Scientist: What surface of the target does the binder cover?

Colleague: The target is a DUF3244 domain-containing protein from Bacteroidales. The modelled site spans several strands, the neighbouring loops and a short helical stretch, and it mixes hydrophobic side chains with acidic ones. Every structure and outcome here is a computed prediction, not a laboratory measurement.

Scientist: The target's sequence is: MFLSFLACGELVAANEISREVKIKIVILGGDRPRPRSEQSWDIVAAELNGNLLFINFYETVGKVTITVKNSYGQIVCSHPCDTTFEPVVIMNVPVDKDNYTINIIGDQIEAYGEYYL

The binder is a nanobody, numbered sequentially along its chain like the target, and it starts as: QVQLQESGGGLVQAGDSLRLSCTTSGSTFSLYSMGWFRQAPGEEREFGASISYLGSTDYADSVKGRFTISRDNAKNTVYLQMNSLKAEDTAVYYCAAVLGPPPPREDRYRYWGQGTQVTVSS

This is the structural model for those sequences.
């Protein structure tokens, strides 16, 4: 069983009917070569549903730190993980209206996403 | 560990209906997206239907309008209602699960059942 770690708080039940927000993750770099036909969603994807931010790694990209910041540059959640053992990360993030950035930083990957609430 | 157990397969005639069930043994089923895949003899496994952890559904073109996927989170169970069955629906049907949203590639589901045979005679 892969362990899914809830970072930055207690697990809170998501609404049964909720509008998900798909977040585009742009690969900025890393030590891994990327095939020409590979799209960024083939490696990592993000989706927000209320206070739950899902980060799904579809390939092992080694150890990374996932950091979410608000518009003031404050870290609202930061979670180190080894994608070999934790391919799905659930982060408990603020629901306050603001612009947020997601940074996924490791030796094999550097990736970036944004969302607005 | 999440374990998946399919049931409800069998031999039916074309035009019949059949309902498959897939029960999970893991906790937090409500956070899992579920899928049904099938594999006919000599063919690659193919997508049939999926239901996200939020209840959003998707179907392969070959089964749209005939198959309905649903879930019951209280029973940790996903269902596949198969109506108007055709000989082409003959396959082993596999239940699959992944935590969070459905993967962009259907074959990247993390957990898989052992499959249940559905045979449709003409």
């Amino acid at each position: 069983m892969f362990l899914s770690f809830l970072a930055c708080g207690e697990l809170v039940a998501a609404n049964e009917i909720s509008r998900e927000v798909k977040i585009k993750i742009v690969i900025l770099g890393g030590d891994r070569p990327r095939p020409r036909s590979e799209q960024s969603w083939d490696i990592v994807a993000a989706e927000l549903n209320g206070n739950l931010l899902f980060i799904n790694f579809y390939e092992t990209v080694g150890k990374v730190t996932i950091t979410v910041k608000n518009s003031y540059g404050q870290i609202v959640c930061s979670h180190p993980c080894d994608t070999t053992f934790e391919p799905v990360v659930i982060m408990n993030v603020p629901v306050d209206k603001d612009n947020y950035t997601i940074n996924i930083i490791g030796d094999q990957i550097e990736a970036y996403g944004e969302y607005y609430l | 560990q999440v374990q998946l157990q399919e049931s409800g397969g069998g031999l039916v005639q074309a035009g019949d209906s059949l309902r498959l069930s897939c029960t999970t043994s893991g906790s937090t089923f409500s956070l899992y997206s579920m899928g049904w895949f099938r594999q006919a003899p000599g063919e690659e496994r193919e997508f049939g239907a999926s239901i996200s952890y939020l209840g959003s559904t998707d179907y392969a073109d070959s089964v749209k309008g005939r198959f309905t996927i649903s879930r019951d989170n209280a029973k940790n169970t996903v269902y596949l209602q198969m109506n108007s069955l055709k000989a082409e629906d003959t396959a082993v049907y596999y239940c699959a699960a992944v935590l969070g949203p459905p993967p962009p590639r259907e074959d990247r589901y993390r957990y898989w059942g052992q499959g249940t045979q559905v045979t449709v005679s003409s």

In the first trial, which way does affinity move with the binder edits Pro101 to Leu and Arg105 to Met?

Colleague: Downward, by prediction. Both sit in CDR3, the binder's third binding loop. Neither the starting design nor this variant has a reliable placement on the target, so contacts cannot explain the drop. The starting design stays.

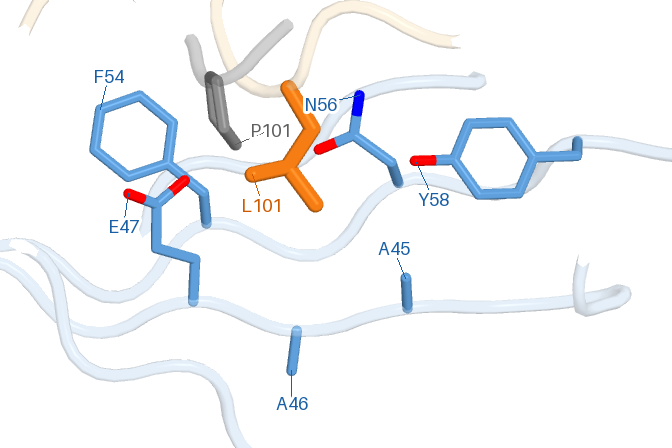
Pro101 to Leu near target Glu47, Phe54, Asn56 and Tyr58, with the old side chain gray, the new one orange and the target's residues blue. Each close-up shows one of several predicted models, with close polar atoms joined by dashes; a bond that most other predictions lack is treated as absent in the text.

Scientist: How does Leu54 to Gly, in CDR2, look for binding?

Colleague: Promising: predicted binding improves, and the edit is carried forward. The binder now has a well-defined pose, with Gly54 just brushing target Ile17, Ser18 and Glu20. Glycine has no side chain to pack, so the gain plausibly comes from removing an obstruction or letting the backbone bend more freely.

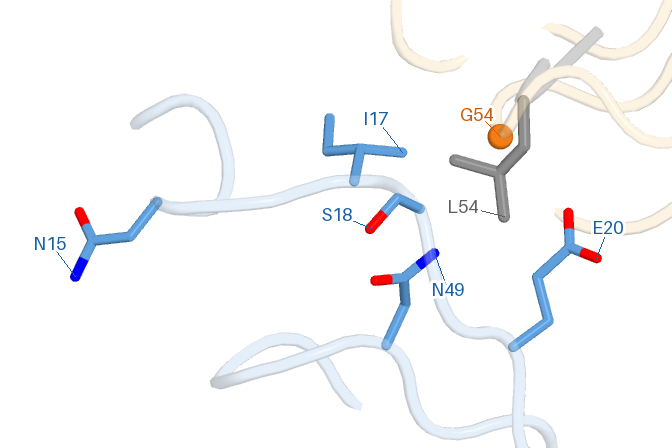
Leu54 to Gly beside target Ile17, Ser18 and Glu20.

Scientist: What consequence does Tyr53 to Arg have?

Colleague: Predicted binding becomes much weaker. This CDR2 tyrosine lies against target Ile17, Glu47, Asn49 and Phe54 and hydrogen-bonds to Glu47. With arginine, no dependable pose remains. A positive charge might seem suited to that glutamate, but a flexible chain probably cannot replace the flat ring.

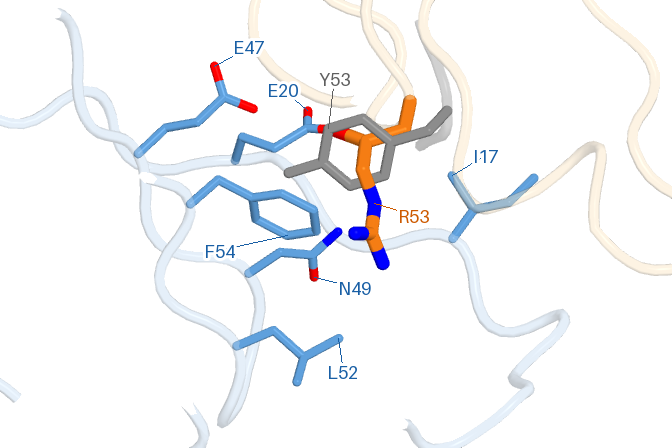
Tyr53 to Arg among target Ile17, Glu47, Asn49 and Phe54.

Scientist: How does Gly54 to Arg stack up against the best design so far?

Colleague: Far behind it in predicted binding. The glycine grazes the target loop around Ser18 and Glu20, while the arginine variant has no settled placement. Since leucine also fares worse here, I infer that room matters more than a possible charge pair.

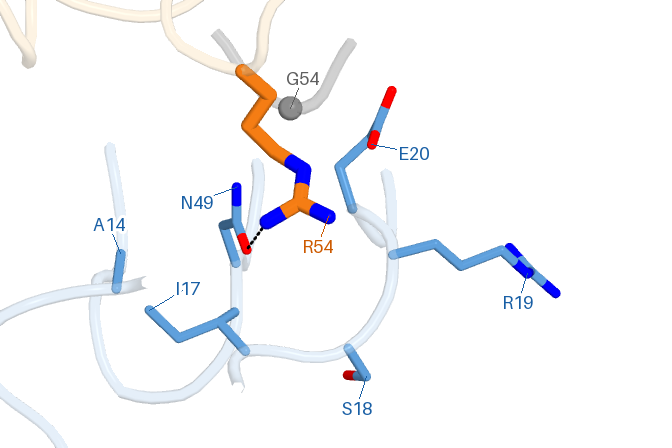
Gly54 to Arg beside target Ile17, Ser18, Arg19 and Glu20.

Scientist: Explain what Tyr53 to Asn does to binding.

Colleague: It is predicted to impair binding severely, and the pose becomes uncertain. Asparagine can form hydrogen bonds, but it is probably too short to reach target Glu47 while covering Ile17 and Phe54. Like arginine, it lacks the aromatic surface this position seems to need.

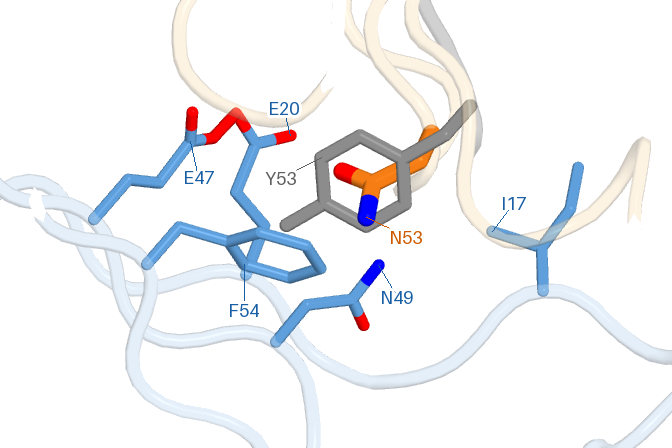
Tyr53 to Asn among target Ile17, Glu47, Asn49 and Phe54.

Scientist: I'm curious whether Leu99 to Ser with Gly100 to Gln leaves the target bound more firmly.

Colleague: No, far less firmly, according to the prediction. In CDR3, Leu99 rests on target Ser4, Val88 and Ile90 and makes a backbone hydrogen bond to Asn56, while Gly100 skims target Phe54. The variant has no trustworthy pose. Serine gives up hydrophobic surface and glutamine may crowd the loop, but the trial cannot separate those effects.

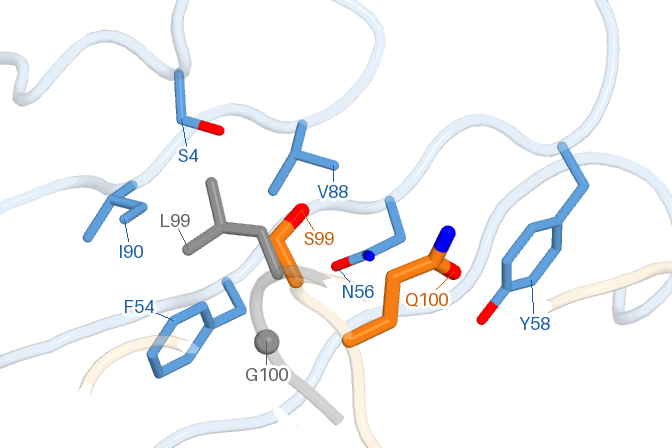
Leu99 to Ser and Gly100 to Gln, laid onto the earlier design's pose, near target Phe54, Asn56, Val88 and Ile90.

Scientist: Where does affinity go with Arg105 to Lys?

Colleague: Nowhere much; it is predicted to stay about level, so arginine is retained. Arg105 forms a salt bridge with target Asp42, whereas lysine only grazes that residue. Keeping a positive charge near the acidic surface may be enough without that exact pairing.

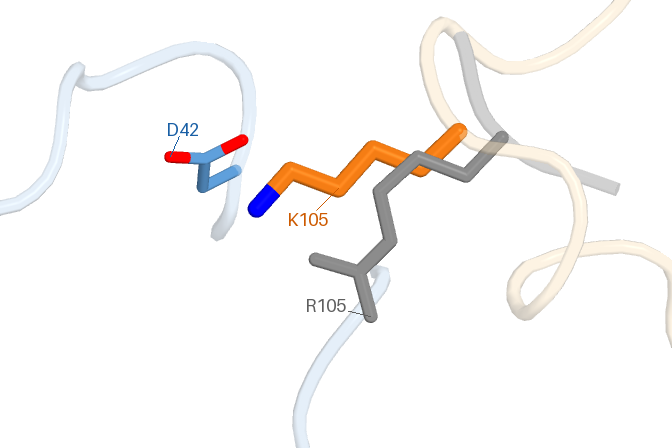
Arg105 to Lys beside target Asp42.

Scientist: How do Pro101 to Val and Pro102 to Leu look together?

Colleague: Promising: modelled binding improves, and both are kept. Pro101 lies against target Glu47 and Phe54. Val101 instead contacts Ala45, Glu47 and Asn56, with backbone hydrogen bonds to Asn56 and Tyr58. Pro102 has no lasting contact, and Leu102 lightly touches target Tyr58. Replacing proline frees a backbone NH and relaxes the loop, which may help it lie along the target's strand, though neither edit can be credited alone.

The pose also shifts. Binder Leu31 gains contact with target Phe54, and binder Tyr53 trades packing on Glu47 for Glu20. Binder Leu99 loses target Ile90, while binder Arg108 gains Glu59 but loses a hydrogen bond to the Tyr58 backbone.

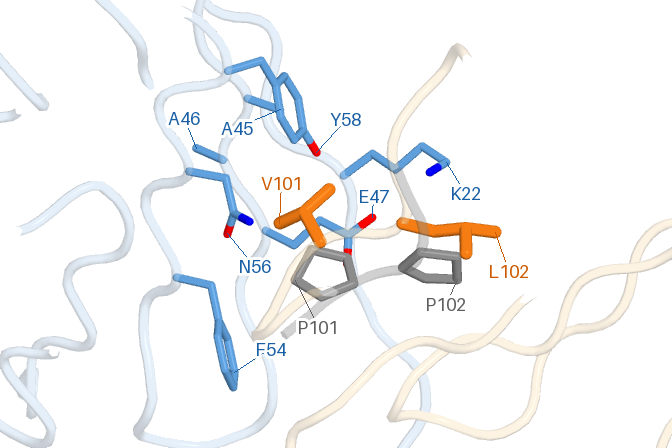
Pro101 to Val and Pro102 to Leu near target Ala45, Glu47, Asn56 and Tyr58.

Scientist: What follows from Gly100 to Asn with Arg110 to Ile?

Colleague: Binding is expected to become much weaker, with no clear pose. Gly100 passes close to target Phe54 and Asn56, while Arg110, also in CDR3, has no persistent contact. Both trials that put a side chain at position 100 fare badly, suggesting a tight fit, but each includes another edit.

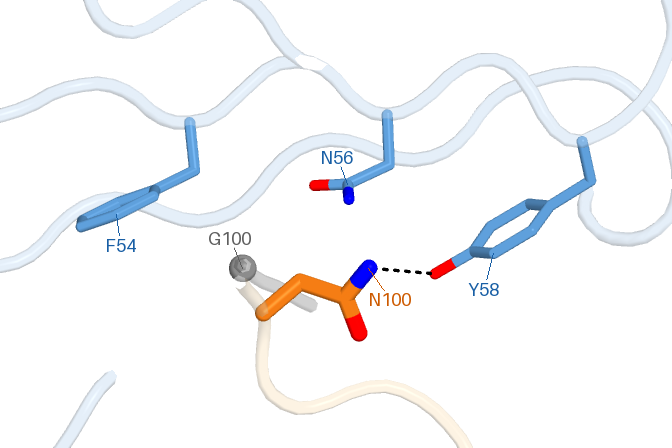
Gly100 to Asn near target Phe54, Asn56 and Tyr58.

Scientist: How does Pro104 to Ala compare with the best design so far?

Colleague: It comes out ahead in predicted binding and is carried forward. Pro104 sits against target Trp41 and Tyr58, yet alanine makes no stable contact. Elsewhere, binder Tyr53 regains its packing on target Glu47, and binder Gly54 loses a backbone hydrogen bond to Glu20. These changes don't clearly explain the gain; perhaps a less rigid CDR3 settles more easily.

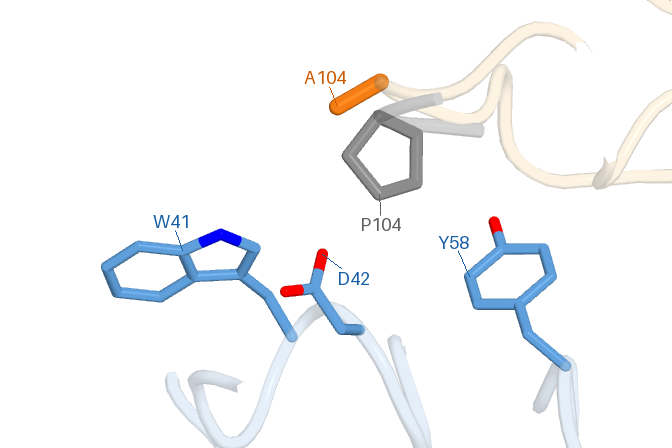
Pro104 to Ala near target Trp41, Asp42 and Tyr58.

Scientist: Explain what Arg105 to Ile does.

Colleague: It impairs predicted binding. In this design Arg105 forms a salt bridge with target Glu38 and leans on Asp42. Isoleucine keeps neither contact, and binder Tyr53 loses its packing on Glu47. With lysine tolerated and methionine part of a weaker pair, positive charge appears useful here.

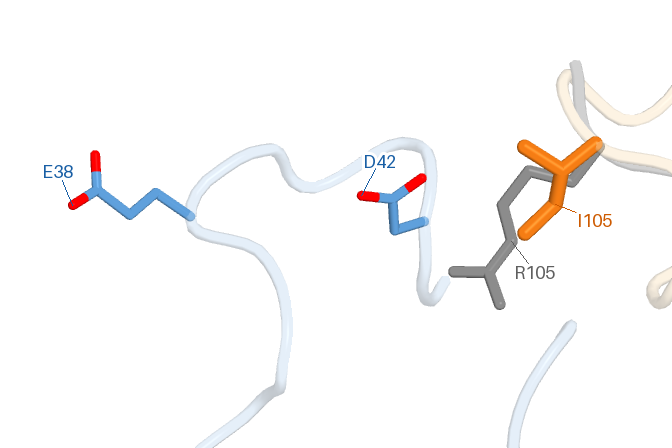
Arg105 to Ile near target Glu38 and Asp42.

Scientist: Does Val101 to Leu hold the target more firmly?

Colleague: No, much less firmly in the prediction. Val101 nestles against target Ala45, Ala46, Glu47 and Asn56, with its backbone bonded to Asn56 and Tyr58. Leucine leaves the placement unresolved. It is also hydrophobic but reaches farther, so it may overfill a shallow site that accepts valine or proline.

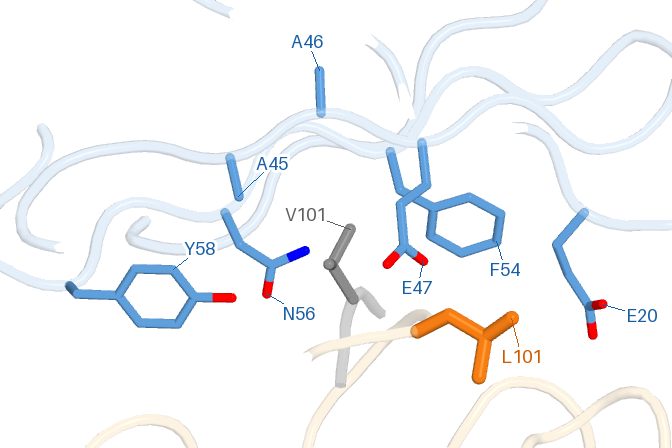
Val101 to Leu among target Ala45, Ala46, Glu47, Asn56 and Tyr58.

Scientist: Which direction does affinity take with Leu31 to Met and Arg108 to Ser?

Colleague: Upward, by prediction, and both edits stay. In CDR1, Leu31 contacts target Phe54, and the longer, flexible methionine reaches Leu11 as well. In CDR3, Arg108 has salt bridges with target Glu38 and Glu59, hydrogen bonds to the backbone of Asp42 and Tyr58, and packing on Tyr58 and Glu59. Serine keeps only the Tyr58 packing.

Meanwhile, binder Leu99 gains target Phe2, binder Val101 gains Trp41, and binder Leu102 forms a backbone hydrogen bond to Tyr58. Closer packing may outweigh the lost charge pairs, but neither edit is tested alone.

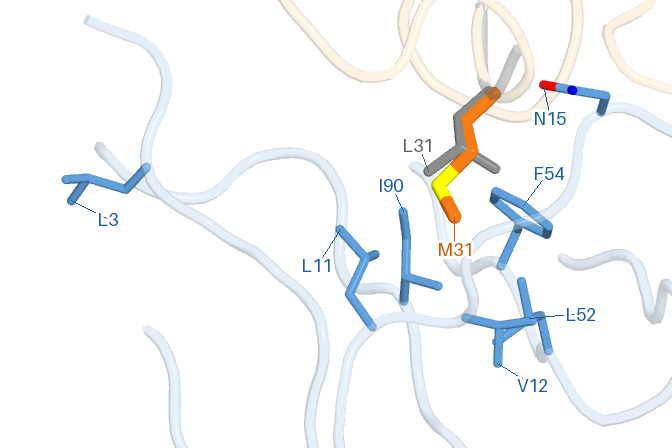
Leu31 to Met near target Leu11, Leu52, Phe54 and Ile90.

Scientist: How does Val101 to Thr with Leu102 to Met look?

Colleague: Poor; predicted binding deteriorates sharply, and no convincing pose survives. Val101 now fits against target Trp41, Ala45, Glu47 and Asn56, and both binder residues bond through their backbones to Tyr58. Threonine has valine's shape but puts a hydroxyl in place of a methyl, which may be costly when buried. Methionine could contribute too.

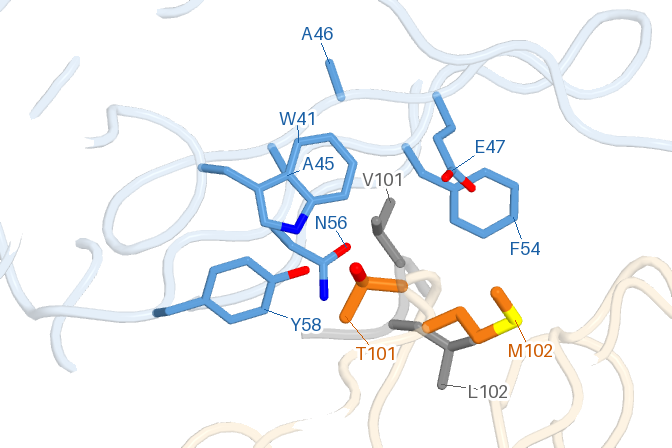
Val101 to Thr and Leu102 to Met, laid onto the earlier design's pose, near target Trp41, Ala45, Asn56 and Tyr58.

Scientist: What is the consequence of Leu102 to Phe?

Colleague: Modelled binding becomes far weaker, and the placement turns doubtful. Leu102 contributes a backbone hydrogen bond to target Tyr58, which phenylalanine could make in principle. That contact therefore doesn't explain the loss, though a bulky ring might disturb the loop.

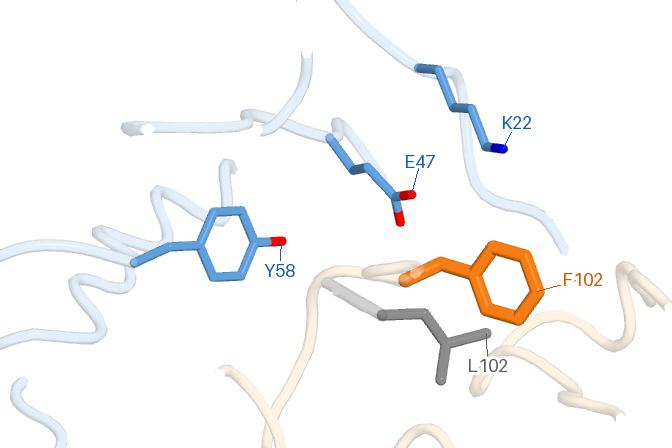
Leu102 to Phe near target Lys22, Glu47 and Tyr58.

Scientist: How does Leu99 to Phe with Pro103 to Gly stack up?

Colleague: Far behind the best design so far, as predicted binding goes. Leu99 sits among target Phe2, Phe5, Val88 and Ile90, its backbone bonded to Asn56, and Pro103 rests on target Tyr58. The variant has no secure pose. Phenylalanine may be too large for that cluster, or glycine may remove useful packing and stiffness, or both.

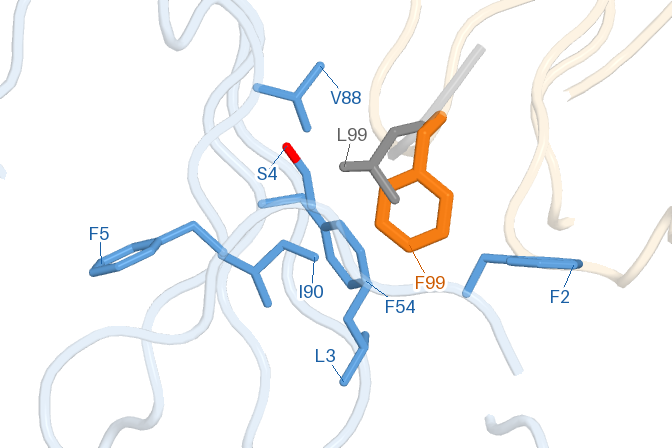
Leu99 to Phe among target Phe2, Phe5, Val88 and Ile90.

Scientist: Explain what Gly54 to Ile does to binding.

Colleague: It greatly impairs predicted binding. Glycine only skims target Ser18, Arg19, Glu20 and Asn49, whereas isoleucine presses against Ser18, Arg19 and Glu20. However, binder Tyr53 loses target Glu20, binder Leu99 loses Phe2, and binder Val101 loses Trp41. The added bulk seems to prop the binder away from better contacts, consistent with leucine and arginine here.

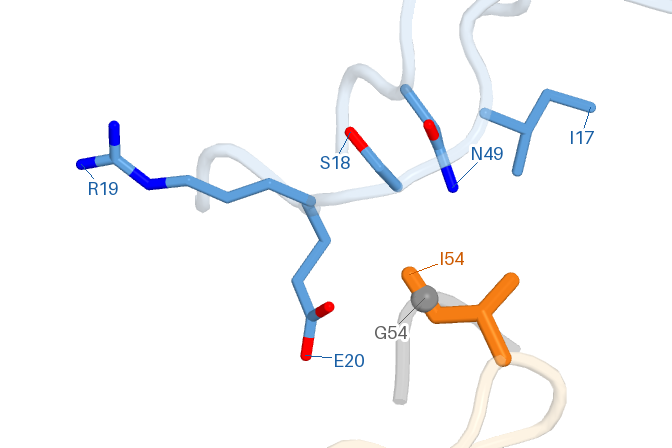
Gly54 to Ile beside target Ser18, Arg19, Glu20 and Asn49.

Scientist: Which design is best overall?

Colleague: The one carrying Leu31 to Met, Leu54 to Gly, Pro101 to Val, Pro102 to Leu, Pro104 to Ala and Arg108 to Ser. It is predicted to bind far better than the start, with a confidently modelled interface. Its sequence is: QVQLQESGGGLVQAGDSLRLSCTTSGSTFSMYSMGWFRQAPGEEREFGASISYGGSTDYADSVKGRFTISRDNAKNTVYLQMNSLKAEDTAVYYCAAVLGVLPAREDSYRYWGQGTQVTVSS

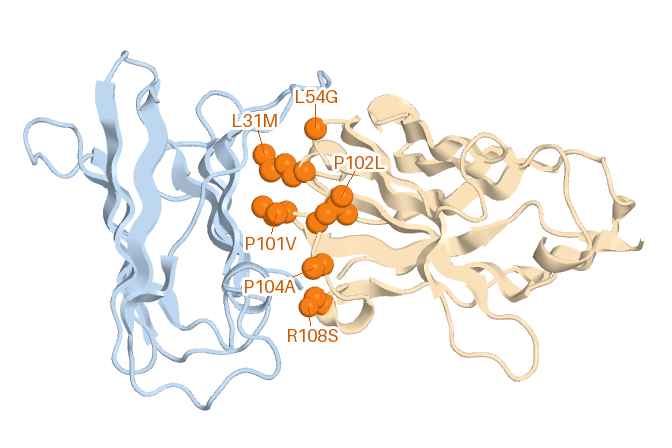
The whole final complex, with the target pale blue, the binder pale orange and the side chains that differ from the start as orange spheres.

Scientist: So what does this target want from a binder?

Colleague: The predictions favor a CDR3 whose backbone hydrogen-bonds to target Asn56 and Tyr58 through binder positions 99, 101 and 102. They favor leucine at 99 for the target's hydrophobic cluster of Phe2, Phe5, Val88 and Ile90, a compact valine at 101, and leucine over phenylalanine at 102. Binder Pro103 and Ser108 rest on target Tyr58, alanine is preferred to proline at 104, and a positive side chain at 105 suits the acidic patch around target Asp42 and Glu59.

In CDR2, they favor tyrosine at 53, covering target Phe54 and hydrogen-bonding to Glu47, with glycine at 54. Binder Ser52 and Ser56 bond to target Glu20, and Met31 in CDR1 reaches target Leu11 and Phe54, though none of these is tested alone.

The predictions argue against bulk at binder position 54, a longer side chain at 101, losing the ring at 53 or the charge at 105, and, more tentatively, any side chain at 100.